Q: The target is Immunity protein 70 from Lachnospiraceae, possibly just one domain of it: MELYLAKTLDGMKKYGPIYDLSMEPAERVESYQFGFEENEWLLDNVIDGINAECDTLLDDGDYDFISADKCKALKDYLKKMDKSMIPSEYHEVIQKLIEFSDKAIEYGTGMAIDL

The starting design is this 65-residue minibinder: RRRRRRRSRERLFLVSFVFRLLRSIFRRLVEAVGEVGGESSPELQDALYKIYRAIKEELRKRLRQ

How does it sit?

A: All structures and effects on binding here are computed, not measured. The binder lays two helices across a largely acidic surface. On the first, L12, S16, F19 and R23 follow the target's D60 to Y63, while F26, R27 and V30 gather around target Y15. On the second, R53, K56, E57 and R60 surround target L57, with salt bridges to nearby aspartates.

Q: What does R1Y/R7T do to the binder?

A: It makes no appreciable difference in silico. These loop arginines only graze target D48 and E40, and neither replacement holds a contact, so there seems little to lose.

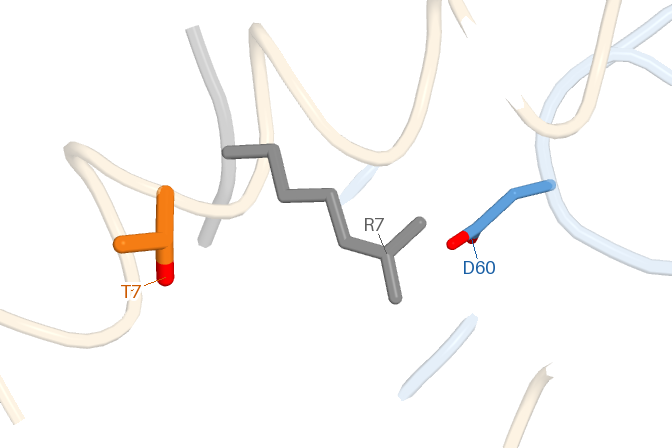
R7T near target D60, with old side chains gray, new ones orange and target residues blue. Only one of the repeated predictions is pictured each time, with dashes for its possible hydrogen bonds; the discussion ignores those that don't recur across predictions.

Q: And R1V/S8N?

A: The prediction is level. Valine gives up R1's faint touch on target D48, and asparagine skims target F36 just as serine does.

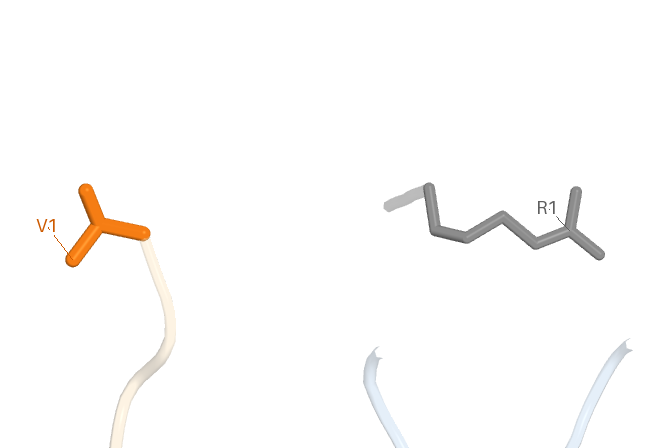
R1V, with the old binder overlaid on the new pose and no target residue close enough to draw.

Q: What about R5E/R7K?

A: Again the predicted binding holds steady. Reversing the charge at loop position 5 removes salt bridges to target D59 and D60, and K7 finds no lasting partner. Those bridges may be dispensable, or offset by a new one from binder R64 to target D48.

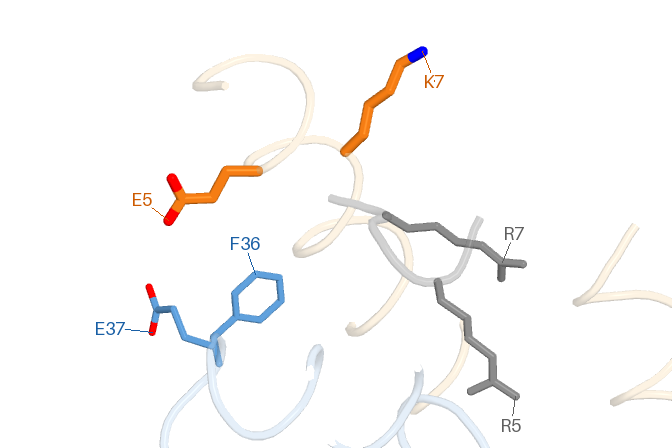
R5E/R7K near target F36 and E37, with the old binder overlaid on the new pose.

Q: How does R4D/F26A fare?

A: It underperforms in silico, and the model cannot place it reliably. R4 has no stable contact, whereas F26 rests against target Y15, so losing that aromatic ring is the likelier cause.

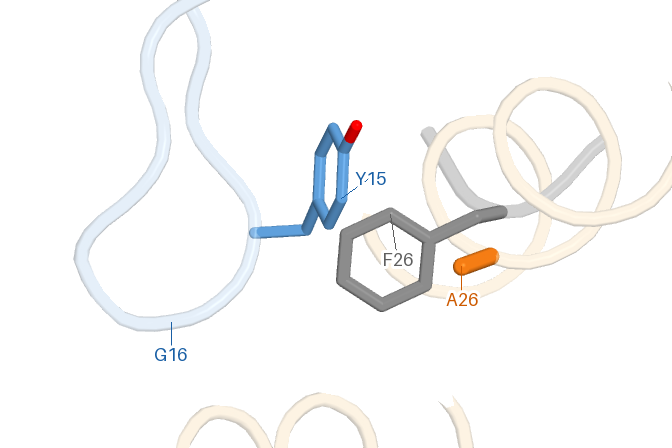
F26A beside target Y15 and G16.

Q: What happens with R27P/R53H?

A: A predicted loss, with the binding position left uncertain. R27 lies against target Y15 and pairs with D20; R53 lies against target L57 and pairs with D55. Proline can disrupt the first helix, and histidine is shorter and mostly neutral, so either could be responsible.

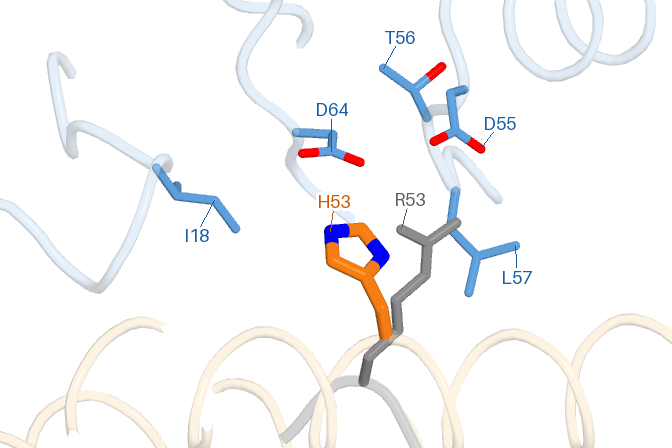
R53H near target D55, L57 and D64.

Q: And R6K/R23E?

A: This candidate underperforms in silico and has no dependable placement. R6 lacks a regular partner, but R23 leans on target Y63. A glutamate there is probably repelled by the target's nearby D20 and D62.

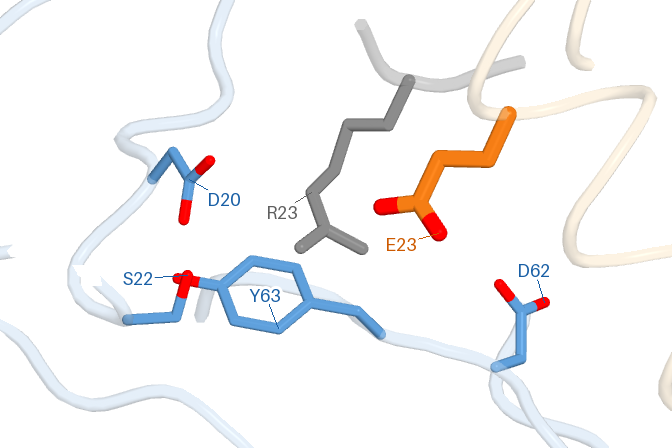
R23E among target D20, S22, D62 and Y63.

Q: What about Y49A/R60I?

A: It matches the starting design in silico. Alanine trades tyrosine's contact with target P17 and I18 for G16 and P17, while isoleucine only brushes target L57 and D59, where arginine sits snugly. Binder Y52 now covers P17 and I18, which may compensate.

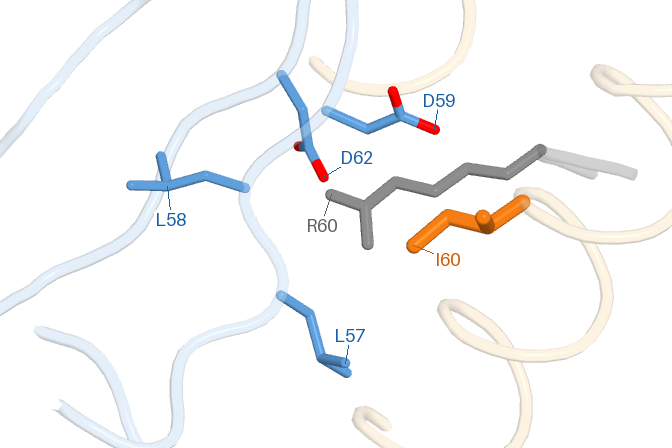
R60I near target L57, D59 and D62.

Q: How about S16A/R60S?

A: No real change is predicted. Alanine keeps serine's place against target G61. S60 gives up contact with target L57 but hydrogen-bonds to D59, suggesting that this position can do without a long, charged side chain.

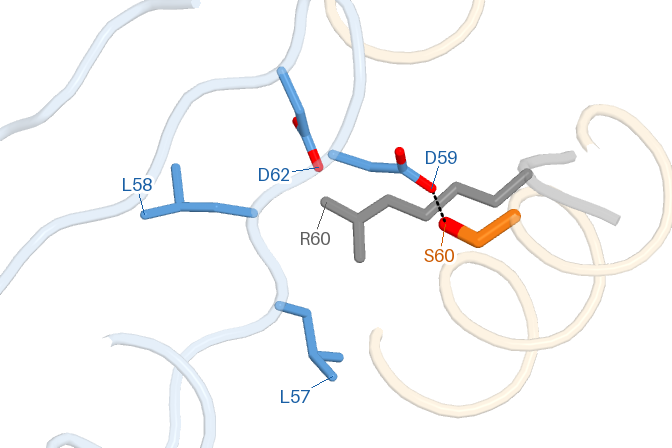
R60S near target L57, D59 and D62.

Q: And R5Q/Q45N?

A: The computed result is a tie. Position 5 again sheds its bridges to target D59 and D60, and position 45, on the second helix, stays only loosely near target G16.

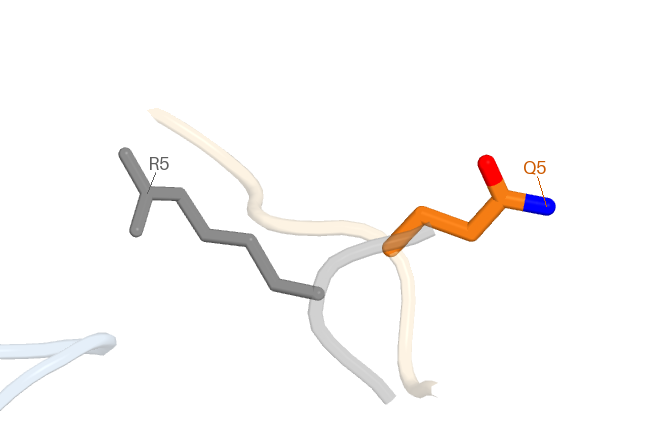
R5Q, with the old binder overlaid on the new pose and no target residue within drawing range.

Q: What does R23I/Y49L do?

A: It underperforms in silico, without a trustworthy docked structure. The swaps replace R23 against target Y63 and Y49 against target P17 and I18. Since an earlier candidate tolerates alanine at 49, suspicion falls more on losing the arginine.

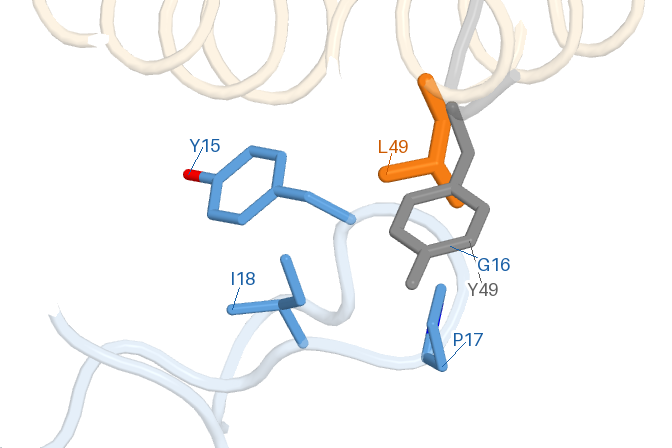
Y49L beside target Y15, G16, P17 and I18.

Q: What about F19H/E31D?

A: A predicted gain, making this the current lead. F19 merely lies against target D62; histidine keeps that contact, adds a hydrogen bond to it and reaches G61. Binder R23 also forms a salt bridge with D62, while the shorter D31 loses glutamate's hydrogen bond to target Y15. A polar ring plausibly suits this acidic patch better, though the swaps are not tested separately.

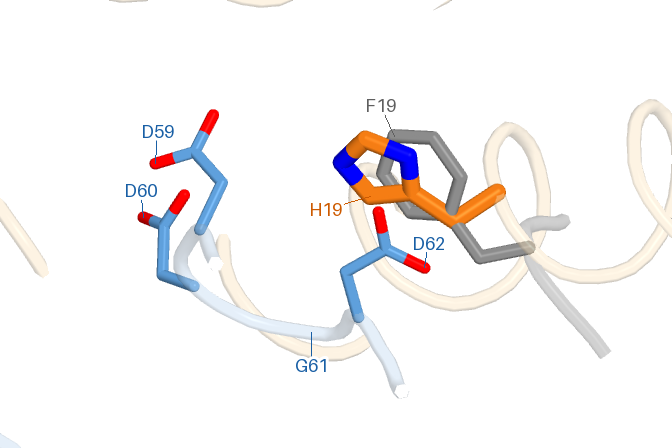
F19H beside target D59, D60, G61 and D62.

Q: From that lead, how does F26S/R53V fare?

A: It underperforms in silico. Serine loses hold of target Y15, and valine forfeits arginine's salt bridge and backbone hydrogen bond to target D55, scarcely reaching L57. Both helices lose contacts, and new ones elsewhere apparently cannot make up for them.

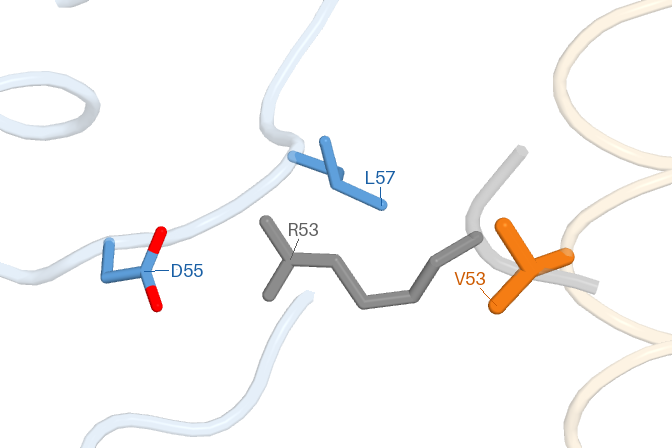
R53V near target D55 and L57.

Q: And R9I/K56W?

A: The predicted loss is large, and no reliable arrangement emerges. In the current lead, R9 touches target F36, while K56 lies along target L57, bridges D62 and D64, and hydrogen-bonds to the Y63 backbone. A bulky, neutral tryptophan probably cannot serve that charged site, though R9I may contribute.

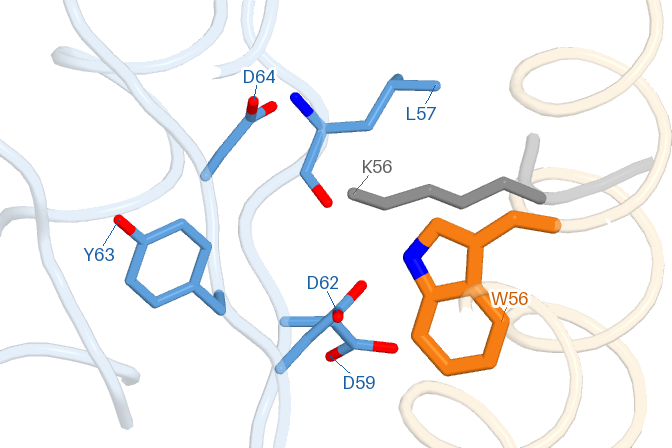
K56W near target L57, D62, Y63 and D64, with the variant overlaid on the earlier pose.

Q: What happens with F26V/R27D?

A: This pair brings a predicted loss. Valine still meets target Y15, but with a smaller side chain. D27 pairs with target K13, abandoning arginine's contacts with Y15 and D20, and binder R23 loses its bridge to target D62. The new charge pair seems an inadequate exchange.

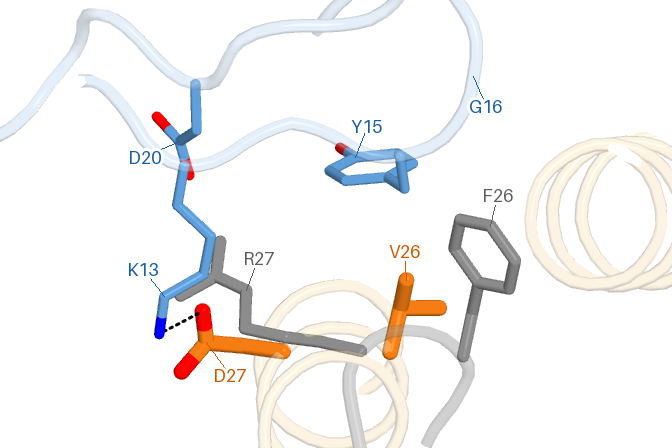
F26V/R27D among target K13, Y15, G16 and D20.

Q: How about K56M/E57Q?

A: It underperforms by a wide margin in silico, with its placement unresolved. Both original residues flank target L57. Methionine has roughly lysine's shape but no charge for target D62 and D64, which points to charge mattering at 56, although E57Q is not cleared.

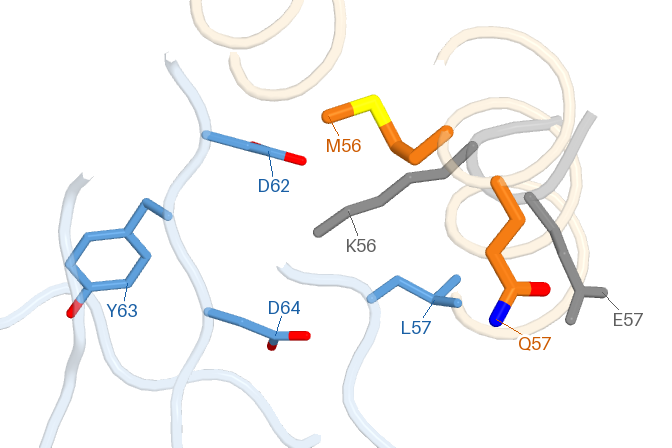
K56M/E57Q near target L57, D62, Y63 and D64, with the variant overlaid on the earlier pose.

Q: And V15N/H19I?

A: The model predicts a loss. Asparagine loosens valine's contact with target D60. Isoleucine still touches target D62 but cannot hydrogen-bond to it, and several neighboring salt bridges disappear. That fits a preference for a polar residue at 19.

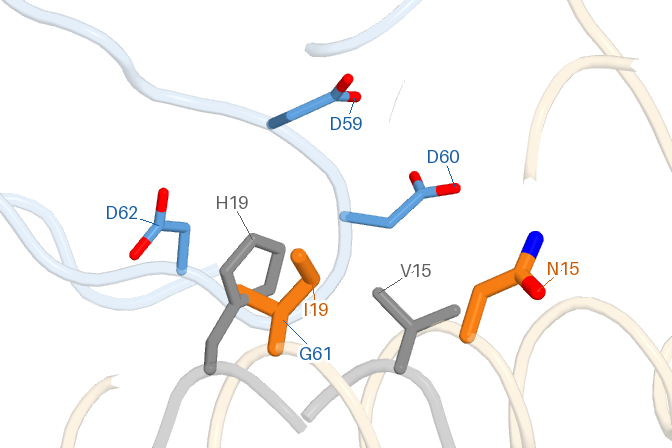
V15N/H19I along target D59, D60, G61 and D62.

Q: What does R9Q/Y52Q do?

A: It underperforms in silico, and the binder shifts. Q9 loses arginine's contact with target F36. Q52 hydrogen-bonds to target Y15, where tyrosine only grazes I18, but binder H19 and R23 lose their bonds to target D62. Disturbing that center may outweigh the new bond.

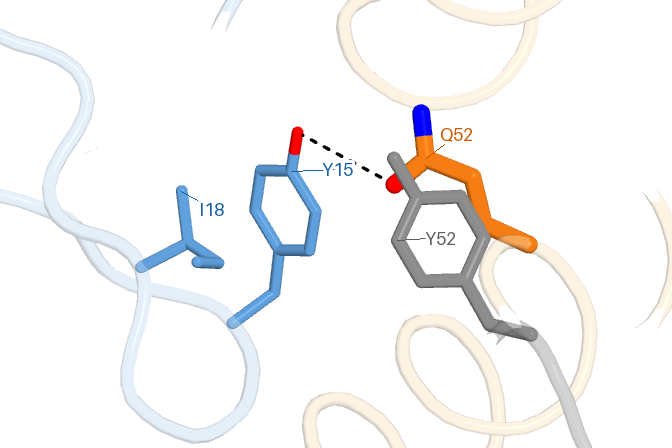
Y52Q near target Y15 and I18.

Q: What about L12R/S16A?

A: The predicted gain is large, and this becomes the current lead. L12 touches target M1, F36 and D60; arginine instead lies along E40 and D60 and forms salt bridges with D44 and D60. A16 trades serine's contact and backbone hydrogen bond at target G61 for contact with D60, and binder H19 loses its hydrogen bond to target D62. A positive charge among these acids is the likelier driver, since S16A appears earlier in a tied candidate, though on a different background.

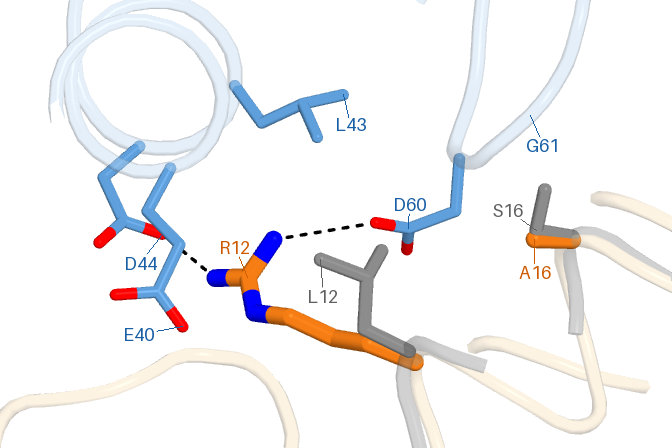
L12R/S16A near target E40, D44, D60 and G61, with the old binder overlaid on the new pose.

Q: And F26Y/K56R on that lead?

A: It outperforms in silico and is carried forward. Tyrosine stays against target Y15 and adds a hydrogen bond to the G16 backbone. Lysine in that lead bridges only target D62; arginine engages both D62 and D64 and hydrogen-bonds to the L57 backbone. Binder H19 also hydrogen-bonds to target D59 and D62. Each swap keeps the original chemistry while extending its reach, so either may help.

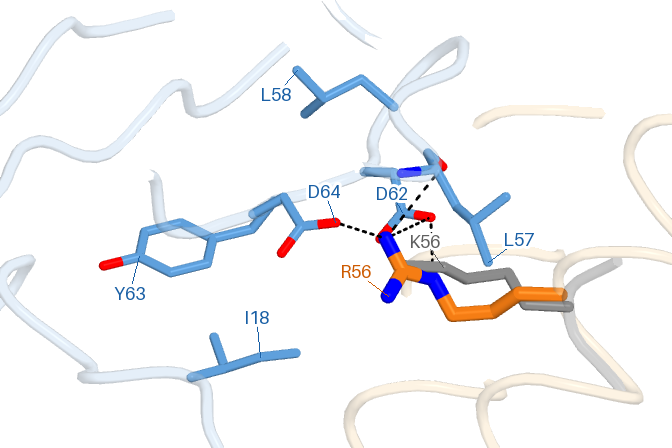
K56R among target L57, D62, Y63 and D64.

Q: Which design comes out best overall?

A: The one carrying L12R/S16A/F19H/F26Y/E31D/K56R, which far outperforms the start in silico and has a confidently modelled interface: RRRRRRRSRERRFLVAFVHRLLRSIYRRLVDAVGEVGGESSPELQDALYKIYRAIREELRKRLRQ

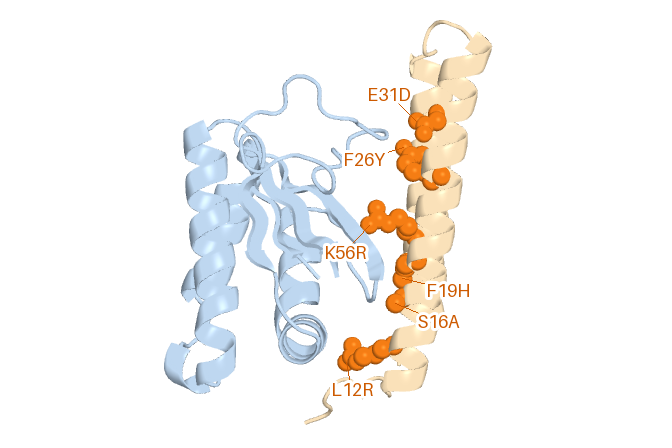
The final complex, with the target pale blue, the binder pale orange and side chains that differ from the start as orange spheres.

Q: So what does this target want from a binder?

A: The predictions favor long, positive side chains facing its acids: binder R12 at target E40, D44 and D60, R23 at D62, R27 at D20, R53 at D55, and R56 at D62 and D64. They also favor a hydrogen-bonding histidine at binder position 19, between target D59 and D62, and an aromatic ring at 26 against target Y15, with tyrosine also reaching the backbone. Small alanine fits at 16, while the altered N-terminal loop sites at 1, 5, 7 and 8 and position 60 look tolerant.

Because the swaps come in pairs, individual credit remains an inference. Still, the predictions argue against acids at binder positions 23 and 27, proline within the first helix, small side chains at 26, a hydrophobic residue at 19, and removing the positive charge at 9, 23, 53 or, above all, 56.